Scientist: The starting design is an antibody Fv against general odorant-binding protein 19a-like from Acalyptratae, possibly just one domain of it.

Target: DLYTFIFSFPEVADGIKLGNIPDTKDVKCYINCVLEMMQTMKKGKFLLESSLKQIDLLMPDDYKDDYRAGLQTCKDAVNGIKNNCDAAYALLICIRGEIKRFIFP

Starting design: VH: EVQLVESGGGLVQPGGSLRLSCAASGFTSIIYIDHWVRQAPGKGLEWVASIMPAAGKIYYADSVKGRFTISADTSKNTAYLQMNSLRAEDTAVYYCARLVQIPFGGEVKEYWGQGTLVTVSS VL: DIQMTQSPSSLSASVGDRVTITCRASQSIGNDLAWYQQKPGKAPKLLIYSASRLLSGVPSRFSGSRSGTDFTLTISSLQPEDFATYYCQQYASTTPTFGEGTKVEIK

Folding the sequences together gives this model.
């Protein structure tokens, strides 16, 4: 259901903000769906160039350098991961650790 | 400023057609649902149809299935409701609404237009 | 379709009163329940989703709760601007449905 998907976002985001990123399949695949819709991930691949364009276009100026650096550091975080949901989760774990002011998505 | 503006309402005979538009401005998110809700004069709210463009998902109320078509032109940030084979019971104010995942804030918001009146009468 | 039976259909209350509005779902919907406020001549406004989660900017006097398939909207201390019709909406299915509405009138 479409409403349920969007309305679940704040609860997932709250968990991530509190430093508790559940490693369950449901949460990983929810994260993958969000990142694919944001054009950050596609079929297990990190779309770095697209993500950098979106940072430049959408983020407040005081977040841009932090995000750009974190995304660059995490460019290879998904390498070798076959499952798309696991890949998205690995990217999230990396960027959360590298971006000082990280806000999901 | 975020806005939704409906247009295309009017008076139409039974069996006729109308196309409603919902033009959105001030939005930057790509994760959202556009939906139509109608309200017959003096009555409650009735959900009509929804579209989530990023997911390619569309759903309809049984009362309009086969007669109404929801679509979106994301390049114009506009949703449409094509209403065919109109009946007297379709007479209502039609609202468009957008439920938005807000990037970089972890929140959701829902925005509504002002509504457009559709009257189906002989 | 999942039917939402909303009660009462109308009520009158004074400023400062505690107001309670209920909805019953015809089947289990989990927490997939929203509450809307609509003032005359205006579009509806989302107040609460996921049964009890307030939308940002909604006054804290509004709260929602669930017991099984029974859902409650509470206004802890009614204000003059709360004169409106309130609707519940289930969104558990692909065909969301609204309750019939509750008109709240200020005495």

How does it sit?

Colleague: Each effect rests on how a model rates its predicted interface, so structures and outcomes alike are computed, not measured. HC and LC mark the antibody's heavy and light chains, each numbered sequentially.

Both gather around the target's first helix. HC Ile33 and Leu99 between them cover target Leu2, Tyr3, Ile6 and Phe7. HC His35 hydrogen-bonds to target Tyr3, LC Asp32 does so to target Thr4, and LC Arg53 forms a salt bridge with target Asp14.

Scientist: What do HC Gly105→Lys and Gly106→Ser do?

Colleague: Computed binding goes up, and both enter the parent sequence, the running best. The CDR-H3 glycines only graze the target. HC Lys105 also makes light contact, while HC Ser106 adds a hydrogen bond to target Asp14. Either mutation could be responsible.

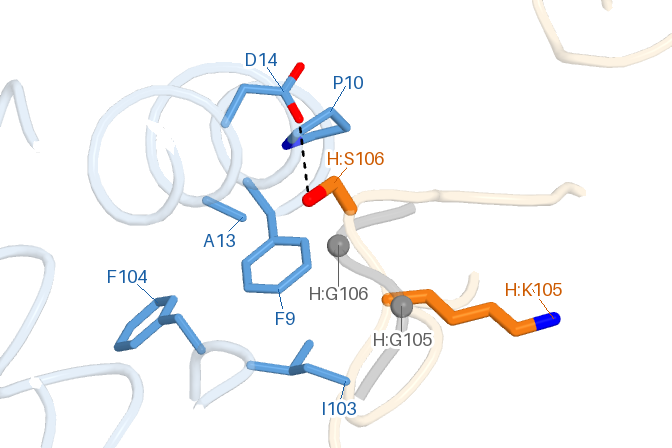
HC Gly105→Lys and Gly106→Ser near target Phe9, Asp14 and Ile103, with old side chains gray, new ones orange and target residues blue. The close-ups each come from a single predicted structure, whose polar contacts are dashed; only those that persist from model to model count as bonds in the text.

Scientist: And HC Tyr59→Trp with HC Lys105→Arg?

Colleague: That pair comes out behind in the prediction and is dropped. Both larger side chains keep their old partners, but packing is lost between HC Phe104 and target Ile103, and between LC Asp32 and target Thr4. The bulk may shift the fit.

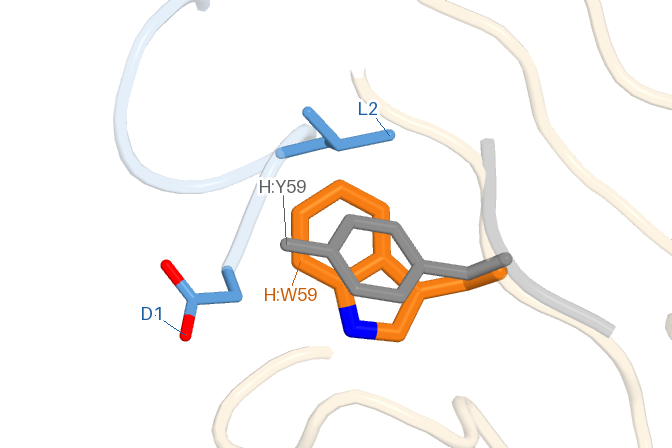
HC Tyr59→Trp beside target Asp1 and Leu2.

Scientist: What about HC Glu107→Arg and LC Thr95→Val?

Colleague: They are computed to be unfavorable, so neither stays. HC 107 still skims target Phe9 and Pro10, and LC 95 still has no lasting contact. HC Ser106 loses its bond to target Asp14, perhaps because reversing the neighboring charge disturbs the loop.

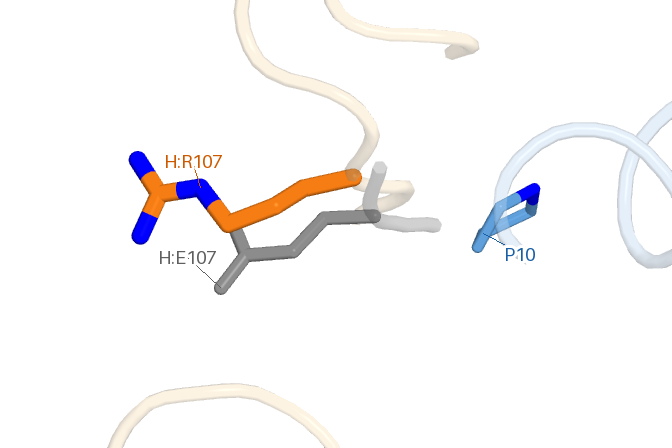
HC Glu107→Arg near target Pro10.

Scientist: How do HC His35→Tyr and LC Pro96→Leu fare?

Colleague: They come out ahead in the prediction and join the parent sequence. Both positions still lie against target Tyr3. The histidine's hydrogen bond disappears, but HC Ser50 now bonds to that tyrosine and rests against it. The larger side chains may enclose its ring more snugly, outweighing the loss of the LC Arg53 salt bridge.

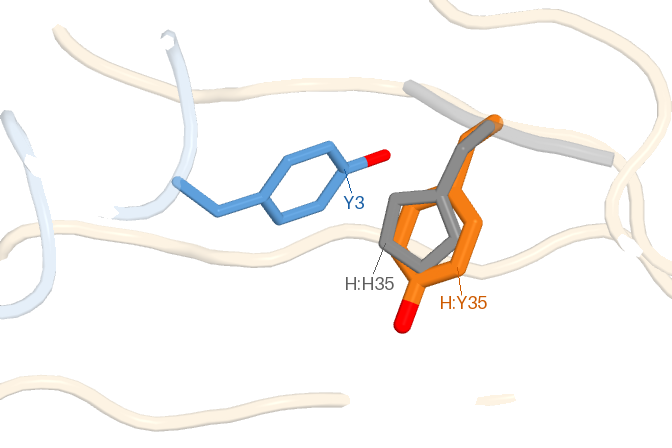
HC His35→Tyr beside target Tyr3.

Scientist: What happens with HC Ala55→Thr and Lys57→Glu?

Colleague: They are predicted to be tolerated, with no real change, and are not kept. Threonine meets target Met37 more fully than alanine does. HC 57 touches target Leu2 with either charge, suggesting that its carbon stem supplies the contact.

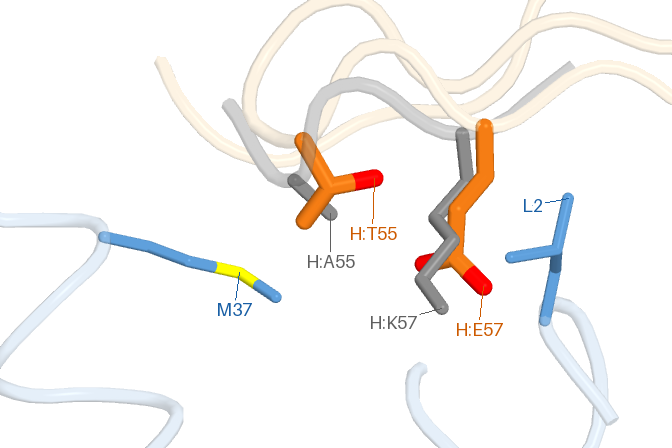
HC Ala55→Thr and Lys57→Glu with target Leu2 and Met37.

Scientist: And HC Gln101→Met with HC Ser106→Gly?

Colleague: The pair is predicted to be advantageous and is carried forward. Glutamine leans on target Phe9, whereas methionine also reaches target Phe5, Ile6 and Val34. A flexible, nonpolar chain plausibly suits that oily cluster. Glycine gives up the hydrogen bond to target Asp14, but LC Arg53 regains its salt bridge there, and HC Pro103 settles against target Met38 and Pro105. The two mutations' contributions cannot be separated.

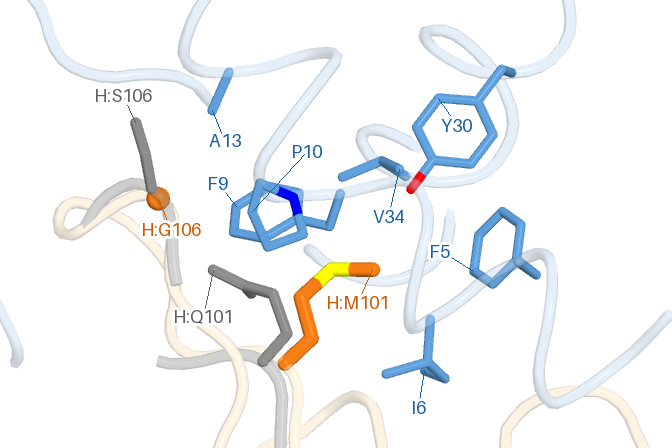
HC Gln101→Met and Ser106→Gly among target Phe5, Ile6, Phe9, Pro10 and Val34.

Scientist: What comes of HC Ile33→Leu and Leu99→Tyr?

Colleague: Computed binding goes down, and the parent sequence stands. HC Leu33 keeps isoleucine's partners, but HC Tyr99 loses target Ile6 while retaining target Tyr3 and Phe7. A flat ring may fit this spot less well than branched leucine.

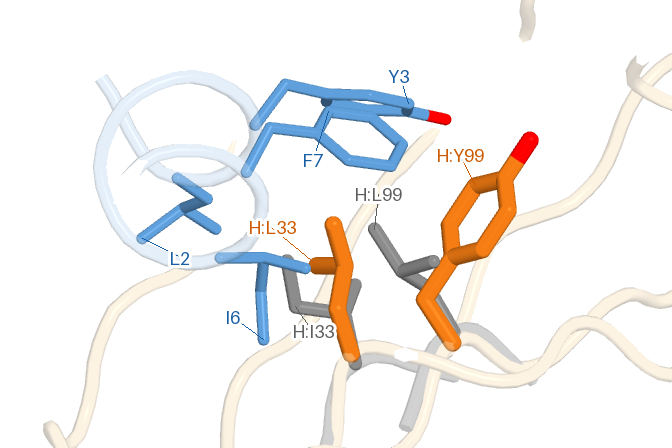
HC Ile33→Leu and Leu99→Tyr with target Leu2, Tyr3, Ile6 and Phe7.

Scientist: How about HC Gly106→Val and Val108→Ser?

Colleague: This round is computed to be unfavorable and is set aside. HC Val106 makes firmer contact than glycine with target Pro10, Ala13 and Asp14. HC Ser108 hydrogen-bonds to the backbone of target Ile6 but loses valine's contact with target Phe7. The polar bond may not repay the lost hydrophobic cover.

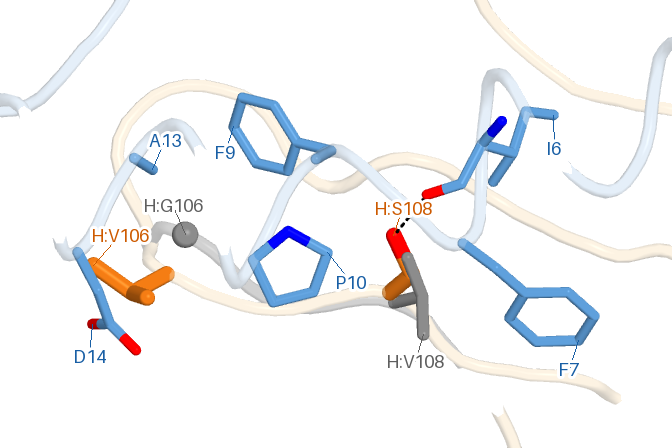
HC Gly106→Val and Val108→Ser near target Ile6, Phe7, Pro10 and Asp14.

Scientist: What do LC Tyr49→Phe and Ser50→Gly change?

Colleague: Computed binding stays about level, and the parent sequence is retained. Either ring at LC 49 covers target Phe7 and Pro10, so the hydroxyl seems dispensable. Glycine removes only a glancing contact with target Phe7.

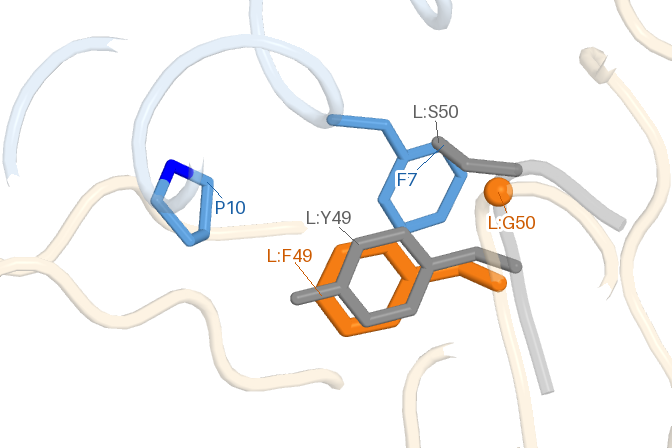
LC Tyr49→Phe and Ser50→Gly beside target Phe7 and Pro10.

Scientist: And the reversions HC Tyr35→His and Met101→Gln?

Colleague: They come out behind in the prediction, so tyrosine and methionine stay. Histidine regains its hydrogen bond to target Tyr3, and glutamine makes one to target Tyr30. However, HC 101 loses target Phe5 and Val34, and HC Pro103 loses its packing. Nonpolar fit appears to be worth more here than those bonds.

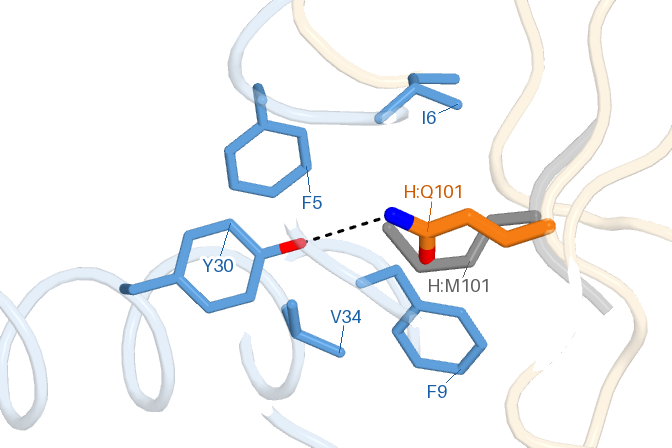
HC Met101→Gln among target Phe5, Ile6, Phe9, Tyr30 and Val34.

Scientist: What follows from HC Ile33→Tyr and LC Asp32→Leu?

Colleague: The pair is predicted to be damaging and is discarded. Tyrosine misses target Ile6, which isoleucine reaches, and leucine's side chain cannot replace aspartate's hydrogen bond to target Thr4. HC Ser50 also lets go of target Tyr3. Any of these losses could matter.

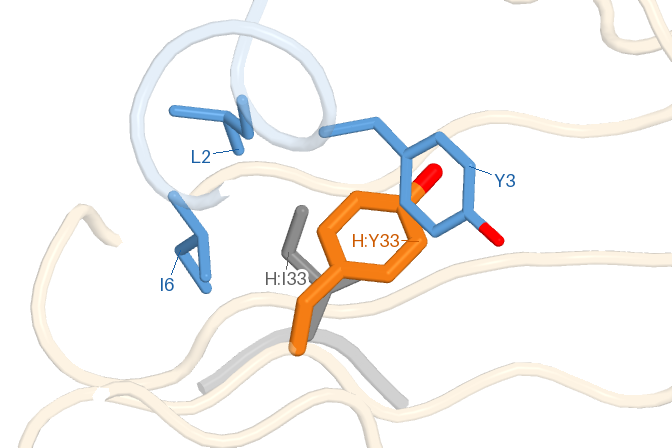
HC Ile33→Tyr with target Leu2, Tyr3 and Ile6.

Scientist: How do HC Tyr59→His and Phe104→Val compare?

Colleague: Computed binding goes down, so both are left out. HC 59 still meets target Leu2. HC Phe104 nestles among target Leu58, Met59, Tyr67 and Pro105, with a hydrogen bond from its backbone to that of the target's own Phe104. Valine merely brushes target Ile103 and is probably too short for this patch.

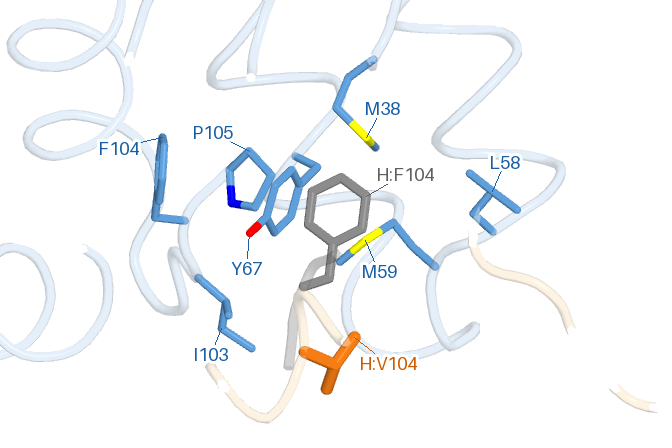
HC Phe104→Val near target Leu58, Met59, Tyr67, Ile103 and Pro105.

Scientist: What about HC Leu99→Phe with LC Pro96's replacement changed again, Leu96→Tyr?

Colleague: They come out far behind in the prediction and are not adopted. Both still touch target Tyr3, but a ring at HC 99 again loses target Ile6. The hydrogen bonds from HC Ser50 to target Tyr3 and LC Asp32 to target Thr4 also vanish. Two added rings may crowd the helix.

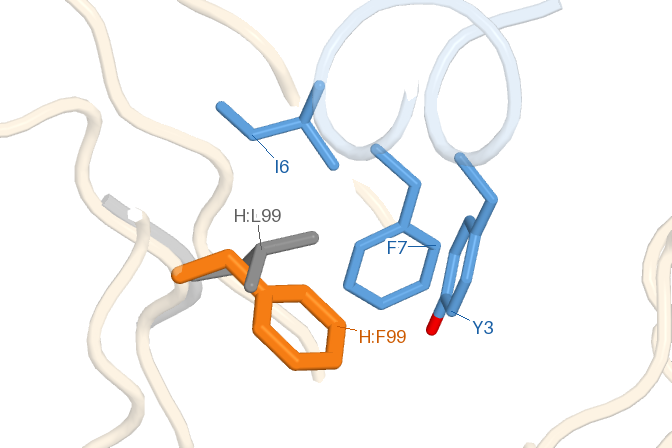
HC Leu99→Phe beside target Tyr3, Ile6 and Phe7.

Scientist: And HC Ile33→Ala with LC Tyr49→Met?

Colleague: The result is computed to be unfavorable, leaving the parent sequence unchanged. Methionine preserves the contacts with target Phe7 and Pro10. Alanine loses target Leu2 and Tyr3 and scarcely reaches target Ile6, probably leaving a gap.

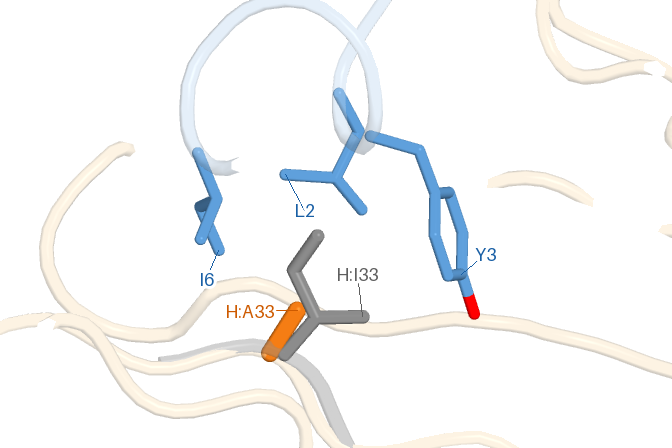
HC Ile33→Ala with target Leu2, Tyr3 and Ile6.

Scientist: What do HC Ile31→Phe and Ser50→Gly do?

Colleague: Computed binding goes down sharply, and neither is kept. Phenylalanine touches target Met37 and Met38 as isoleucine does, but HC Ile30 and Ala54 lose their hold on those methionines. Glycine removes serine's packing and hydrogen bond with target Tyr3, although HC Trp47 bonds there instead. Both crowding and the missing serine may contribute.

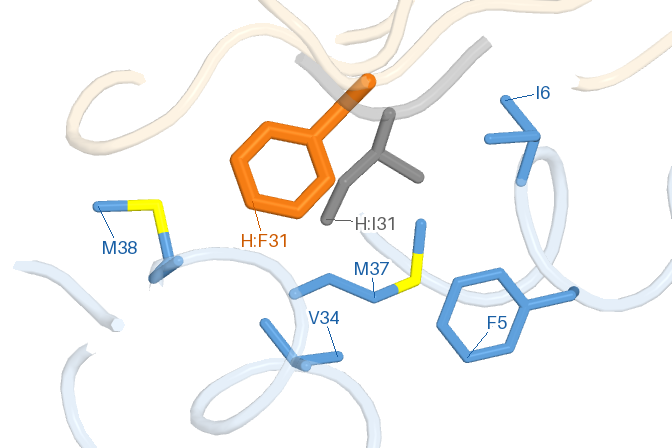
HC Ile31→Phe near target Val34, Met37 and Met38.

Scientist: Which design is best overall?

Colleague: The one carrying HC His35→Tyr, Gln101→Met and Gly105→Lys, plus LC Pro96→Leu, with HC 106 back to glycine. It comes out far ahead of the start in the prediction, and its interface is modelled with confidence.

Final design: VH: EVQLVESGGGLVQPGGSLRLSCAASGFTSIIYIDYWVRQAPGKGLEWVASIMPAAGKIYYADSVKGRFTISADTSKNTAYLQMNSLRAEDTAVYYCARLVMIPFKGEVKEYWGQGTLVTVSS VL: DIQMTQSPSSLSASVGDRVTITCRASQSIGNDLAWYQQKPGKAPKLLIYSASRLLSGVPSRFSGSRSGTDFTLTISSLQPEDFATYYCQQYASTTLTFGEGTKVEIK

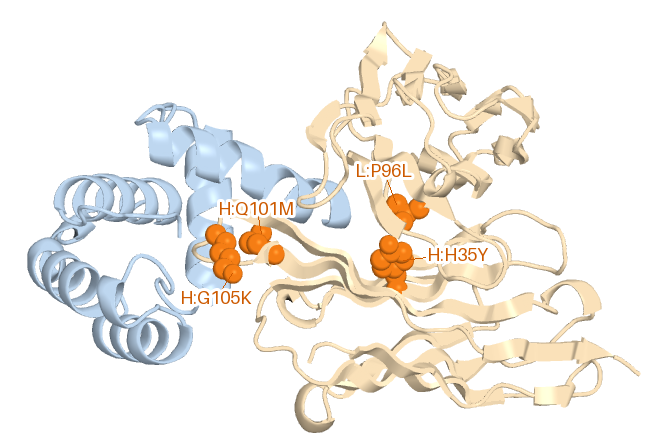
The final complex, with the target pale blue, the binder pale orange and side chains that differ from the start as orange spheres.

Scientist: So what does this target want from a binder?

Colleague: Mutations come in pairs here, so individual preferences are inferences. The predictions favor close nonpolar cover of the target's first helix, with branched aliphatic chains at HC Ile33, Leu99 and Val108 and a flexible one at HC Met101. They favor HC Tyr35 and LC Leu96 around target Tyr3, HC Ile31 against target Met37 and Met38, and a large ring at HC 104 against target Leu58, Met59 and Tyr67.

They also favor keeping small polar partners, HC Ser50 for target Tyr3 and LC Asp32 for target Thr4. They disfavor aromatic rings at HC 31, 33 and 99, shrinking HC 33 or 104, and trading hydrophobic packing for an extra hydrogen bond.